# Designing a minibinder against FlgC

The target is the bacterial flagellar basal-body rod protein FlgC.

Target sequence: MSIDTNMFGTIDIAMSGLKAYNKQMQAISSNIANVRTTDAGNGEPYRRIEAMFKADGSGGVEISDLIEDKSAFQSILDPGHPNADADGFVMMPNVNMATEMINLNIASRTYQANAAIMKRYQKMVETSLGLLK

Starting binder sequence: VEEELKEIEELIEEYKKLSKKLEKILKSMSEDKFAEYAKIHVKVQTVELKIFEKFFDLAKYAIKHGLKKELRRLFRIIRKFK

Predicted structure:
């Protein structure tokens, strides 16, 4: 394989994908960390976020936005909770921990597979330059 | 170029430290530690991304300018990166 514009163009595309997967992991990590945050500073619970992907026009992908999940907050009966209403209900984030755990596993495996490909590109550049001699 | 090579070397050491921490968390994983696992995993990924980006940027620059000594050093450094 020659080291030229095409090789580094392919690497740039793969790098844009890794950046997108990293952003996805950041969103999932935030959701998990805030699964029980009943007041996000505005009197409402933390609202789930997710990454939106789009093509970047060069054959790669990028995050177009981090968006809030507009689904309803969860309501649980917990009269002993400090934020319980008069009826004993607490508004909780619209985060499902089981779903976030699945999403984390998928995102982690996807990132790791693509990171392994990037490490193979590093080796290919070294080999193409003859630096292993 | 010297500054960039030094940055890559420092990032590789940080990657190794965070990866060990992540491995320890994974071995003793419980529901209580899942949020910390996710947080550390993101940190490991972020450092790894910086290493990839700086490595390929520097390699591209050094190839364009015929900086063979710097290329040899770069690849010597990157061998520390799994």
């Amino acid at each position: 394989m020659s080291i030229d514009t095409n090789m580094f163009g392919t690497i740039d595309i793969a790098m844009s994908g890794l950046k997108a997967y990293n952003k996805q992991m950041q969103a999932i990590s935030s959701n998990i960390a805030n699964v029980r945050t009943t007041d996000a500073g505005n009197g409402e619970p933390y609202r789930r976020i997710e990454a939106m992907f789009k093509a970047d026009g060069s054959g790669g992908v990028e995050i177009s936005d981090l968006i809030e999940d507009k689904s309803a907050f969860q309501s649980i009966l917990d009269p002993g909770h400090p934020n319980a209403d008069a009826d004993g209900f607490v508004m909780m984030p619209n985060v499902n921990m089981a779903t976030e755990m699945i999403n984390l596993n998928i995102a982690s495996r996807t990132y790791q597979a693509n990171a392994a490909i990037m490490k193979r590109y590093q080796k290919m550049v070294e080999t193409s330059l003859g630096l292993l001699k | 170029v010297e500054e960039e090579l030094k940055e890559i070397e420092e990032l590789i050491e940080e990657y190794k430290k965070l990866s060990k921490k992540l491995e320890k968390i994974l071995k003793s994983m419980s529901e209580d530690k899942f949020a910390e696992y996710a947080k550390i995993h993101v940190k490991v990924q972020t450092v790894e991304l910086k290493i990839f980006e700086k490595f390929f940027d520097l390699a591209k620059y050094a190839i364009k300018h015929g900086l063979k000594k710097e290329l040899r050093r770069l690849f010597r450094i990157i061998r520390k990166f799994k």

All structures here are computed, and so is every verdict on whether a change strengthens, weakens or preserves binding; none is measured.

## Aromatic side chains of helix 2

Applied to the starting binder, Phe34Tyr and Phe55Trp, both in helix 2, are predicted to be roughly neutral for binding. Phe34 lies against target Ile32, Met101 and Leu104; tyrosine keeps Met101 and trades the others for Met97. Trp55 rests on target Gln122, as phenylalanine does. Both sites appear to accept another aromatic ring, and the starting design remains the incumbent, the best design so far.

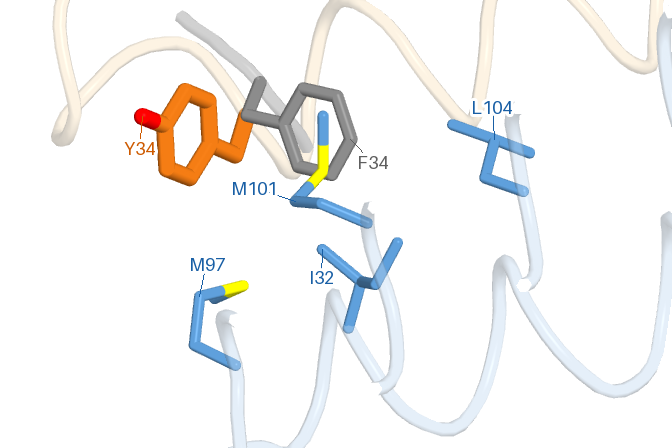
Phe34Tyr beside target Ile32, Met97, Met101 and Leu104, with the old side chain gray, the new one orange and target residues blue. The close-ups each come from a single predicted structure, whose polar contacts are dashed; the text goes by what most predictions agree on, which may be fewer bonds.

Phe56Trp with Arg79Gly, when compared with the incumbent, produces about equivalent predicted binding. Trp56 keeps the phenylalanine's contacts with target Phe8, Ile11, Met118, Tyr121 and Gln122, and reaches Val125. In helix 3, Gly79 gives up the arginine's salt bridge to target Glu126. Either that bridge matters little or the larger ring compensates. Neither change is kept.

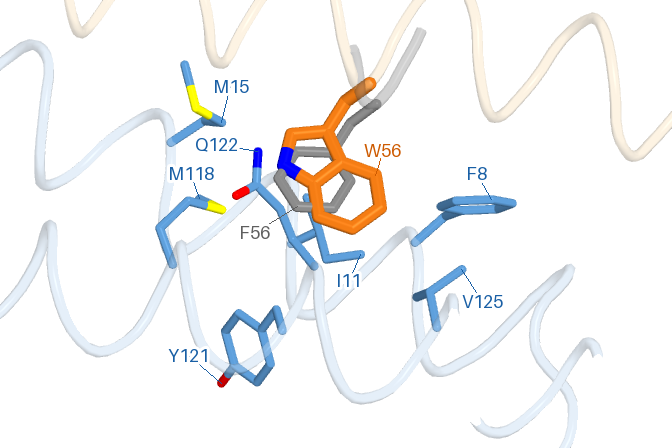
Phe56Trp among target Phe8, Ile11, Met118, Tyr121, Gln122 and Val125.

For Phe55Tyr with Ile63Lys, the computed call is better. Tyr55 still touches target Gln122, but also hydrogen bonds to its backbone and meets Val125. Further along helix 2, Lys63 exchanges the isoleucine's contacts with target Ile3 and Phe8 for a salt bridge to Asp4, while staying against Leu129. Both side chains combine a nonpolar body with a polar tip that finds a partner, so either could explain the gain. This mutant becomes the incumbent.

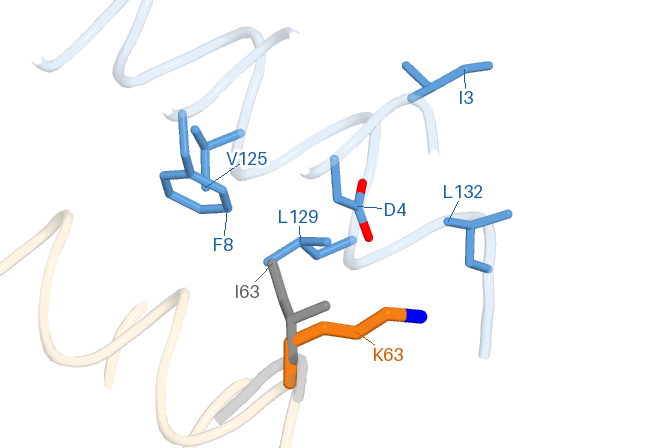
Ile63Lys near target Ile3, Asp4, Phe8 and Leu129.

## Along helix 2 and into helix 3

Once Phe34Tyr and Leu49Pro are introduced, the binder is expected to bind neither more tightly nor more weakly. Tyr34 retains target Ile32 and Met101 and adds Leu104. Leu49, in the middle of helix 2, touches target Leu18, Lys19, Asn22 and Tyr111, whereas proline reaches only Leu18. Proline also tends to disrupt helices, so this tolerance is surprising, although new hydrogen bonds from binder Tyr37 and Val42 may compensate. The incumbent stays.

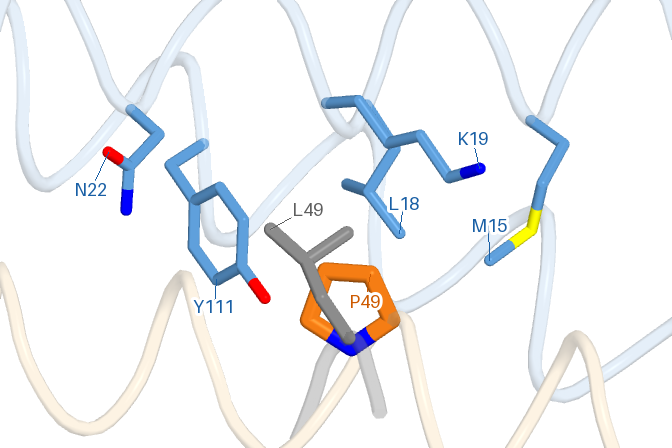
Leu49Pro facing target Leu18, Lys19, Asn22 and Tyr111.

The next mutant carries Glu48Tyr and Phe56Ile, and its predicted hold on the target is far looser. Tyr48 replaces a hydrogen bond to target Tyr111 with packing against Tyr111 and Ala115. Ile56 keeps only Ile11 from the broad patch that phenylalanine covers. A short, branched side chain probably leaves that surface unfilled, though Tyr48 may share the blame. Both changes are dropped.

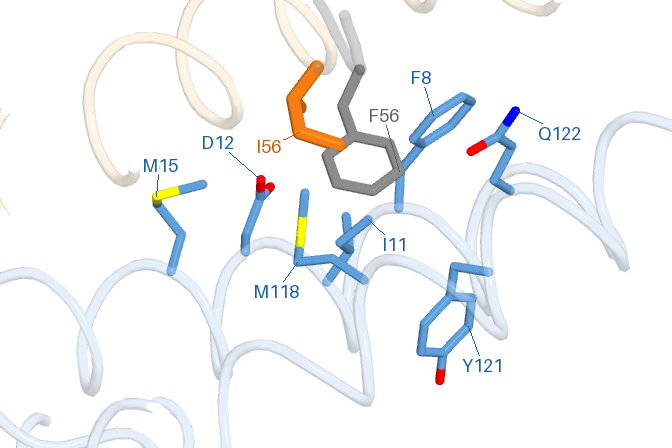
Phe56Ile with target Phe8, Ile11, Met118, Tyr121 and Gln122.

Applied to the incumbent, Lys63Glu and Phe75Trp are predicted to be detrimental to binding. Glu63 still touches target Leu129 but loses the salt bridge to Asp4, whose charge it now shares. In helix 3, Trp75 keeps target Glu126 and Leu129, adds a hydrogen bond to Glu126, and extends to Leu131 and Leu132. Since the tryptophan gains contacts, the charge reversal is the likelier cause. The mutant is set aside.

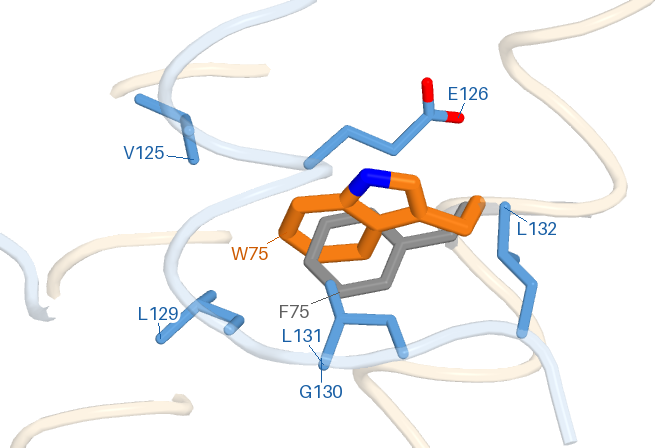
Phe75Trp near target Glu126, Leu129, Leu131 and Leu132.

Tyr37Met with Ala59Phe produces much looser modelled binding than the incumbent. Tyr37 leans on target Leu104, which methionine only grazes. Ala59 just brushes target Val125 and Leu129, while phenylalanine presses against Phe8 and Val125. Binder Ala38 and His41 also lose packing against target Leu104 and Ser108, respectively. The lost tyrosine may matter, or the new ring may shift the helix by crowding a narrow space. Neither change is retained.

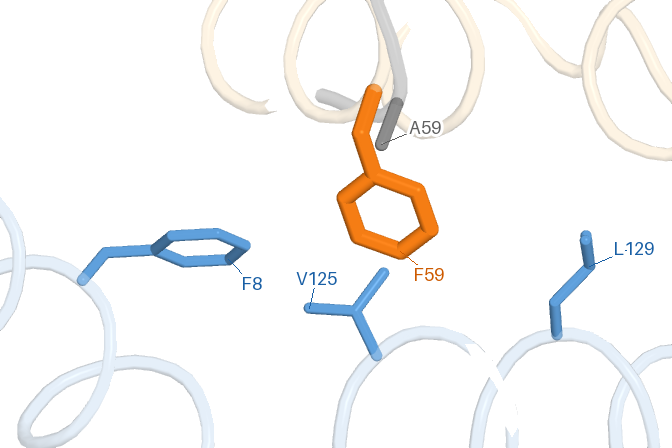
Ala59Phe beside target Phe8, Val125 and Leu129.

For Leu49Glu with Lys60Arg, the prediction is no real difference. Glu49 gives up the leucine's contacts with target Leu18 and Tyr111, but stays against Lys19 and hydrogen bonds to Asn22. Arg60 keeps the lysine's contact with target Phe8 and adds a salt bridge to Asp12. Together with the proline result, this suggests that position 49 is permissive. The incumbent is unchanged.

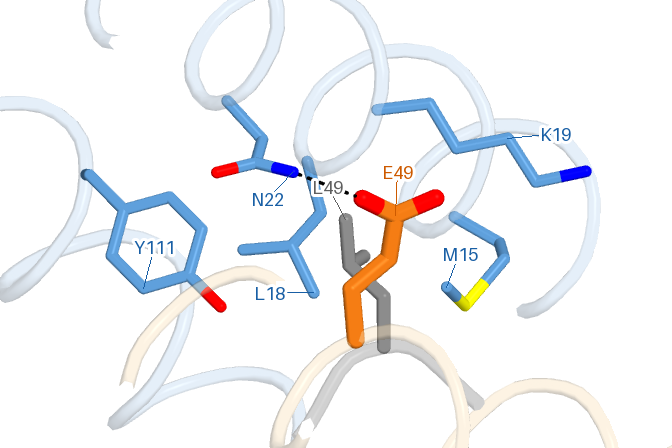
Leu49Glu facing target Leu18, Lys19, Asn22 and Tyr111.

## The surface around target Met25 and Leu104

Once Phe34Tyr and His41Leu are introduced, the design becomes a tighter binder in the prediction. Tyr34 moves from target Ile32 to Met97 and keeps Met101. His41 touches target Met25 and hydrogen bonds to Ser108; leucine abandons Ser108 and lies between Met25 and Leu104. Phe34Tyr has so far appeared in neutral mutants, which points toward position 41 without isolating it. Histidine may simply fit poorly here despite its hydrogen bond. Both changes enter the incumbent.

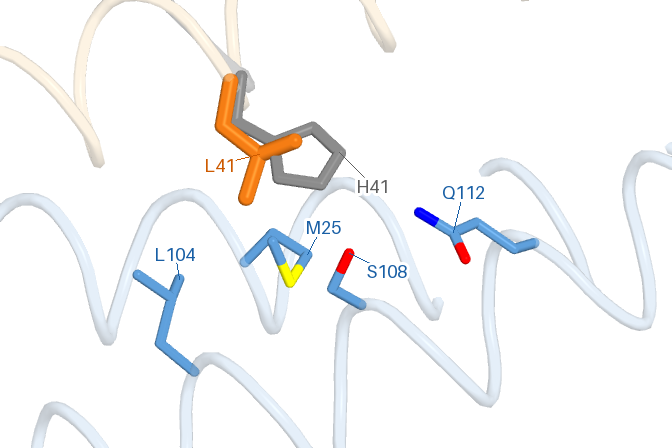
His41Leu among target Met25, Leu104 and Ser108.

With Val42Lys and Arg79Ile, the expected hold on the target is far looser. Val42 sits against target Met25 and Gln26, whereas lysine leaves Met25 for Gln26 and Ser29. Ile79 loses the salt bridge to target Glu126 and makes no lasting contact. Because the Gly79 mutant tolerates losing that bridge, suspicion falls mainly on replacing the compact, nonpolar valine with a long, charged side chain. The mutant is discarded.

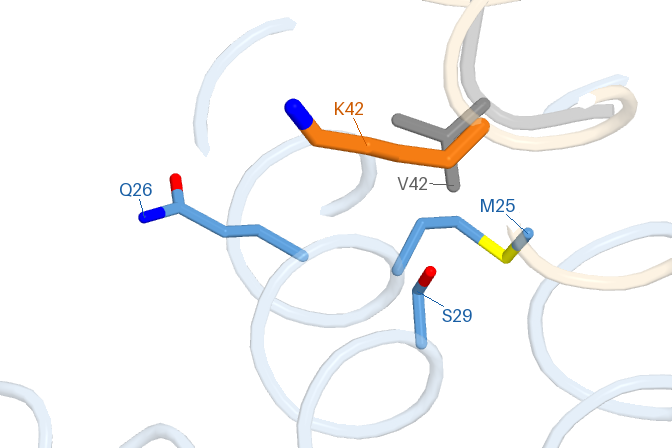
Val42Lys beside target Met25, Gln26 and Ser29.

Applied to this incumbent, Lys39Gln and Leu41Asn are predicted to be about neutral. Position 39 only skims target Ser29 with either side chain. Asn41 keeps target Met25 but loses Leu104, which binder Ala38 now touches. Since a polar residue serves about as well as leucine, hydrophobic packing alone is unlikely to explain the earlier gain; removing the histidine ring may matter more. Lys39 and Leu41 stay.

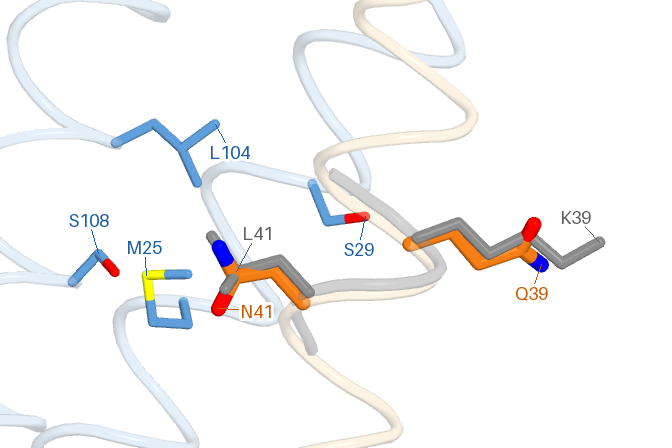
Leu41Asn and Lys39Gln with target Met25, Ser29, Leu104 and Ser108.

## The target helix from Tyr111 to Leu129

Ala59Met with Leu71Phe, compared with the incumbent, gives looser predicted binding. Met59 makes firm contact with target Phe8 and Val125, which alanine scarcely reaches, while Phe71 in helix 3 meets target Leu129 as leucine does. Binder Tyr55 loses its hydrogen bond to the target Gln122 backbone, and both it and Phe56 lose Val125. As with Phe59, extra bulk may displace useful contacts, although neither substitution at 59 is tested alone. The incumbent stands.

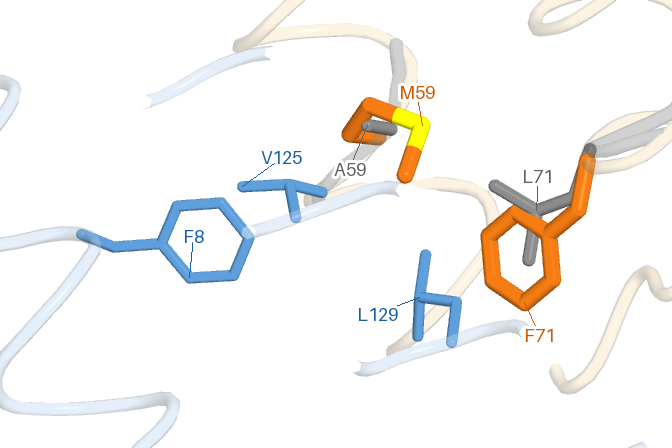
Ala59Met and Leu71Phe near target Phe8, Val125 and Leu129.

For Gln45Ala with Glu53Met, the computed call is little or no difference. Ala45 preserves the glutamine's contacts with target Met25 and Tyr111, including a backbone hydrogen bond to Tyr111. Met53 stays against target Met15 and replaces the salt bridge to Lys19 with packing on the same residue. Neither the amide at 45 nor the charge at 53 appears essential, and neither change is adopted.

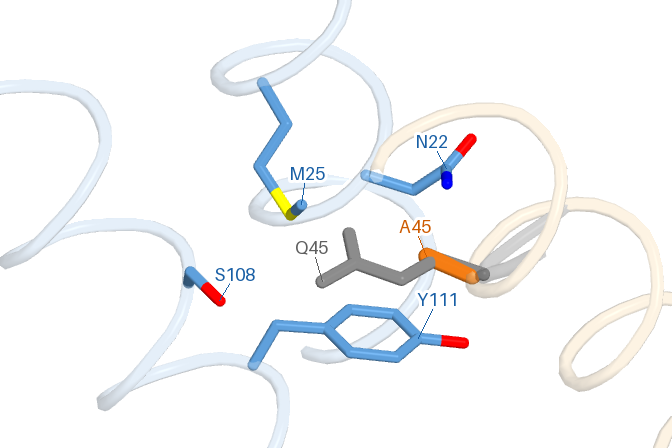
Gln45Ala among target Asn22, Met25 and Tyr111.

Once Gln45Val and Lys60Arg are introduced, the binder is predicted to bind more tightly. Val45 loses the backbone hydrogen bond to target Tyr111 but nestles among Asn22, Met25 and Tyr111. Arg60 again keeps target Phe8 and gains the Asp12 salt bridge. Valine may fill its site better than alanine and more compactly than glutamine. Arginine's earlier appearance in a neutral mutant supports that reading, but Glu49 could have masked a benefit there. Both changes are carried into the incumbent.

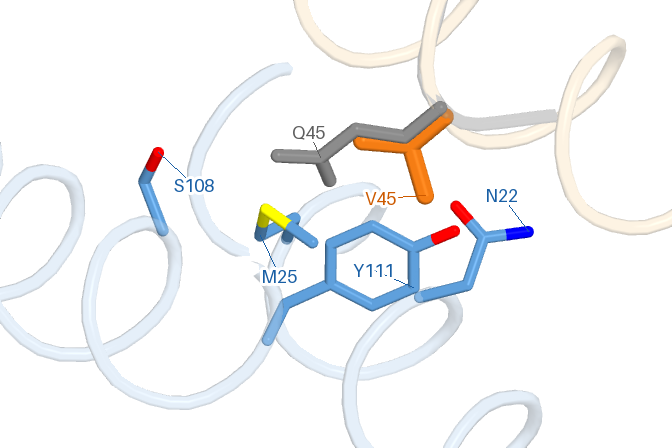
Gln45Val among target Asn22, Met25 and Tyr111.

The changes Phe56Met and Arg79His loosen the modelled hold on the target. Met56 keeps target Ile11 but loses the ring's contacts with Met118, Tyr121, Gln122 and Val125. His79 replaces the salt bridge to target Glu126 with a hydrogen bond. The pattern at 56 echoes isoleucine, suggesting that being hydrophobic is not enough without the breadth of an aromatic ring. The mutant is not kept.

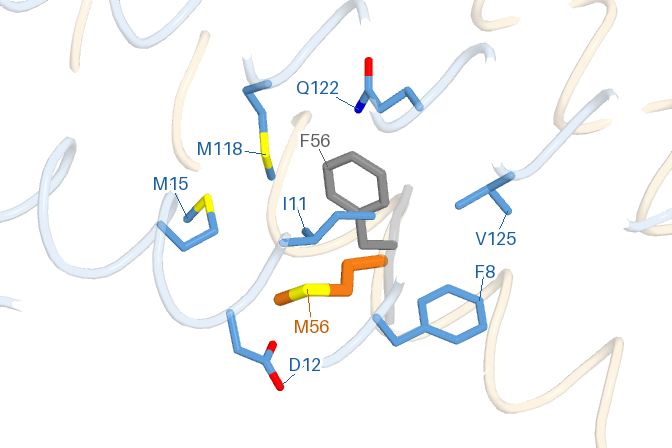
Phe56Met with target Ile11, Met118, Gln122 and Val125.

Applied to the incumbent, Phe56Arg and Arg79Trp are predicted to be strongly detrimental to binding. Arg56 touches target Ile11 and forms a salt bridge to Asp12, but it leaves the rest of the phenylalanine's patch and brings its positive charge near target Lys19. Trp79 loses target Glu126 and only brushes Lys123. The new bridge probably cannot repay the lost aromatic packing, though both changes may contribute. Neither is retained.

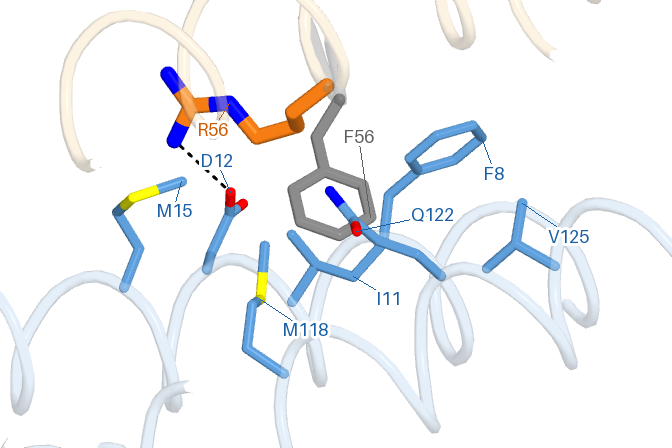
Phe56Arg with target Ile11, Asp12, Met118, Gln122 and Val125.

## What FlgC wants from a binder

The best design carries Phe34Tyr, His41Leu, Gln45Val, Phe55Tyr, Lys60Arg and Ile63Lys. It is predicted to bind far better than the starting design, and its interface is modelled with confidence.

Final binder sequence: VEEELKEIEELIEEYKKLSKKLEKILKSMSEDKYAEYAKILVKVVTVELKIFEKYFDLARYAKKHGLKKELRRLFRIIRKFK

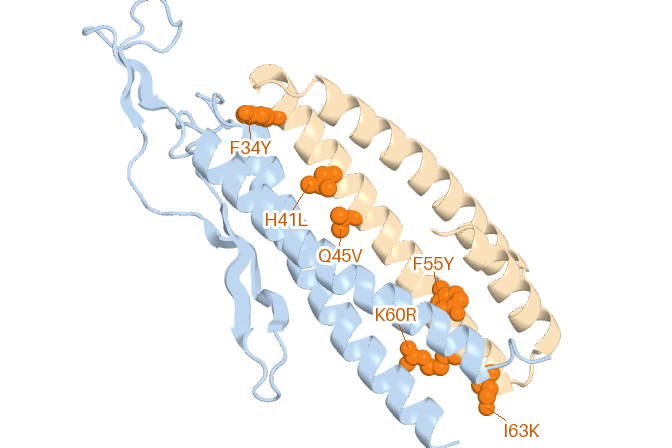
The final complex, with the target pale blue, the binder pale orange and side chains that differ from the start shown as orange spheres.

Binder helix 2 carries most of the interface. The predictions favor, most consistently, a large aromatic residue at 56, either phenylalanine or tryptophan, against target Ile11, Met118, Tyr121, Gln122 and Val125. Nearby, they favor Tyr55, which can hydrogen bond to the target Gln122 backbone, and a small residue at 59. Binder Phe52 and Phe75 also contribute packing, though Phe52 is never varied.

Toward the start of helix 2, the favored designs have aromatic rings at 34 and 37 against target Met101 and its neighbors, valines at 42 and 45 beside target Met25, and leucine or asparagine at 41. At the other end, they have long, positive side chains at 60 and 63, paired with target Asp12 and Asp4. Positions 39, 49 and 53 appear forgiving, and the salt bridge from 79 is dispensable in at least one mutant.

Because the changes come in pairs, individual assignments remain inferences. With that caution, the predictions argue against a nonaromatic residue at 56, bulk at 59, lysine at 42 and a negative charge at 63.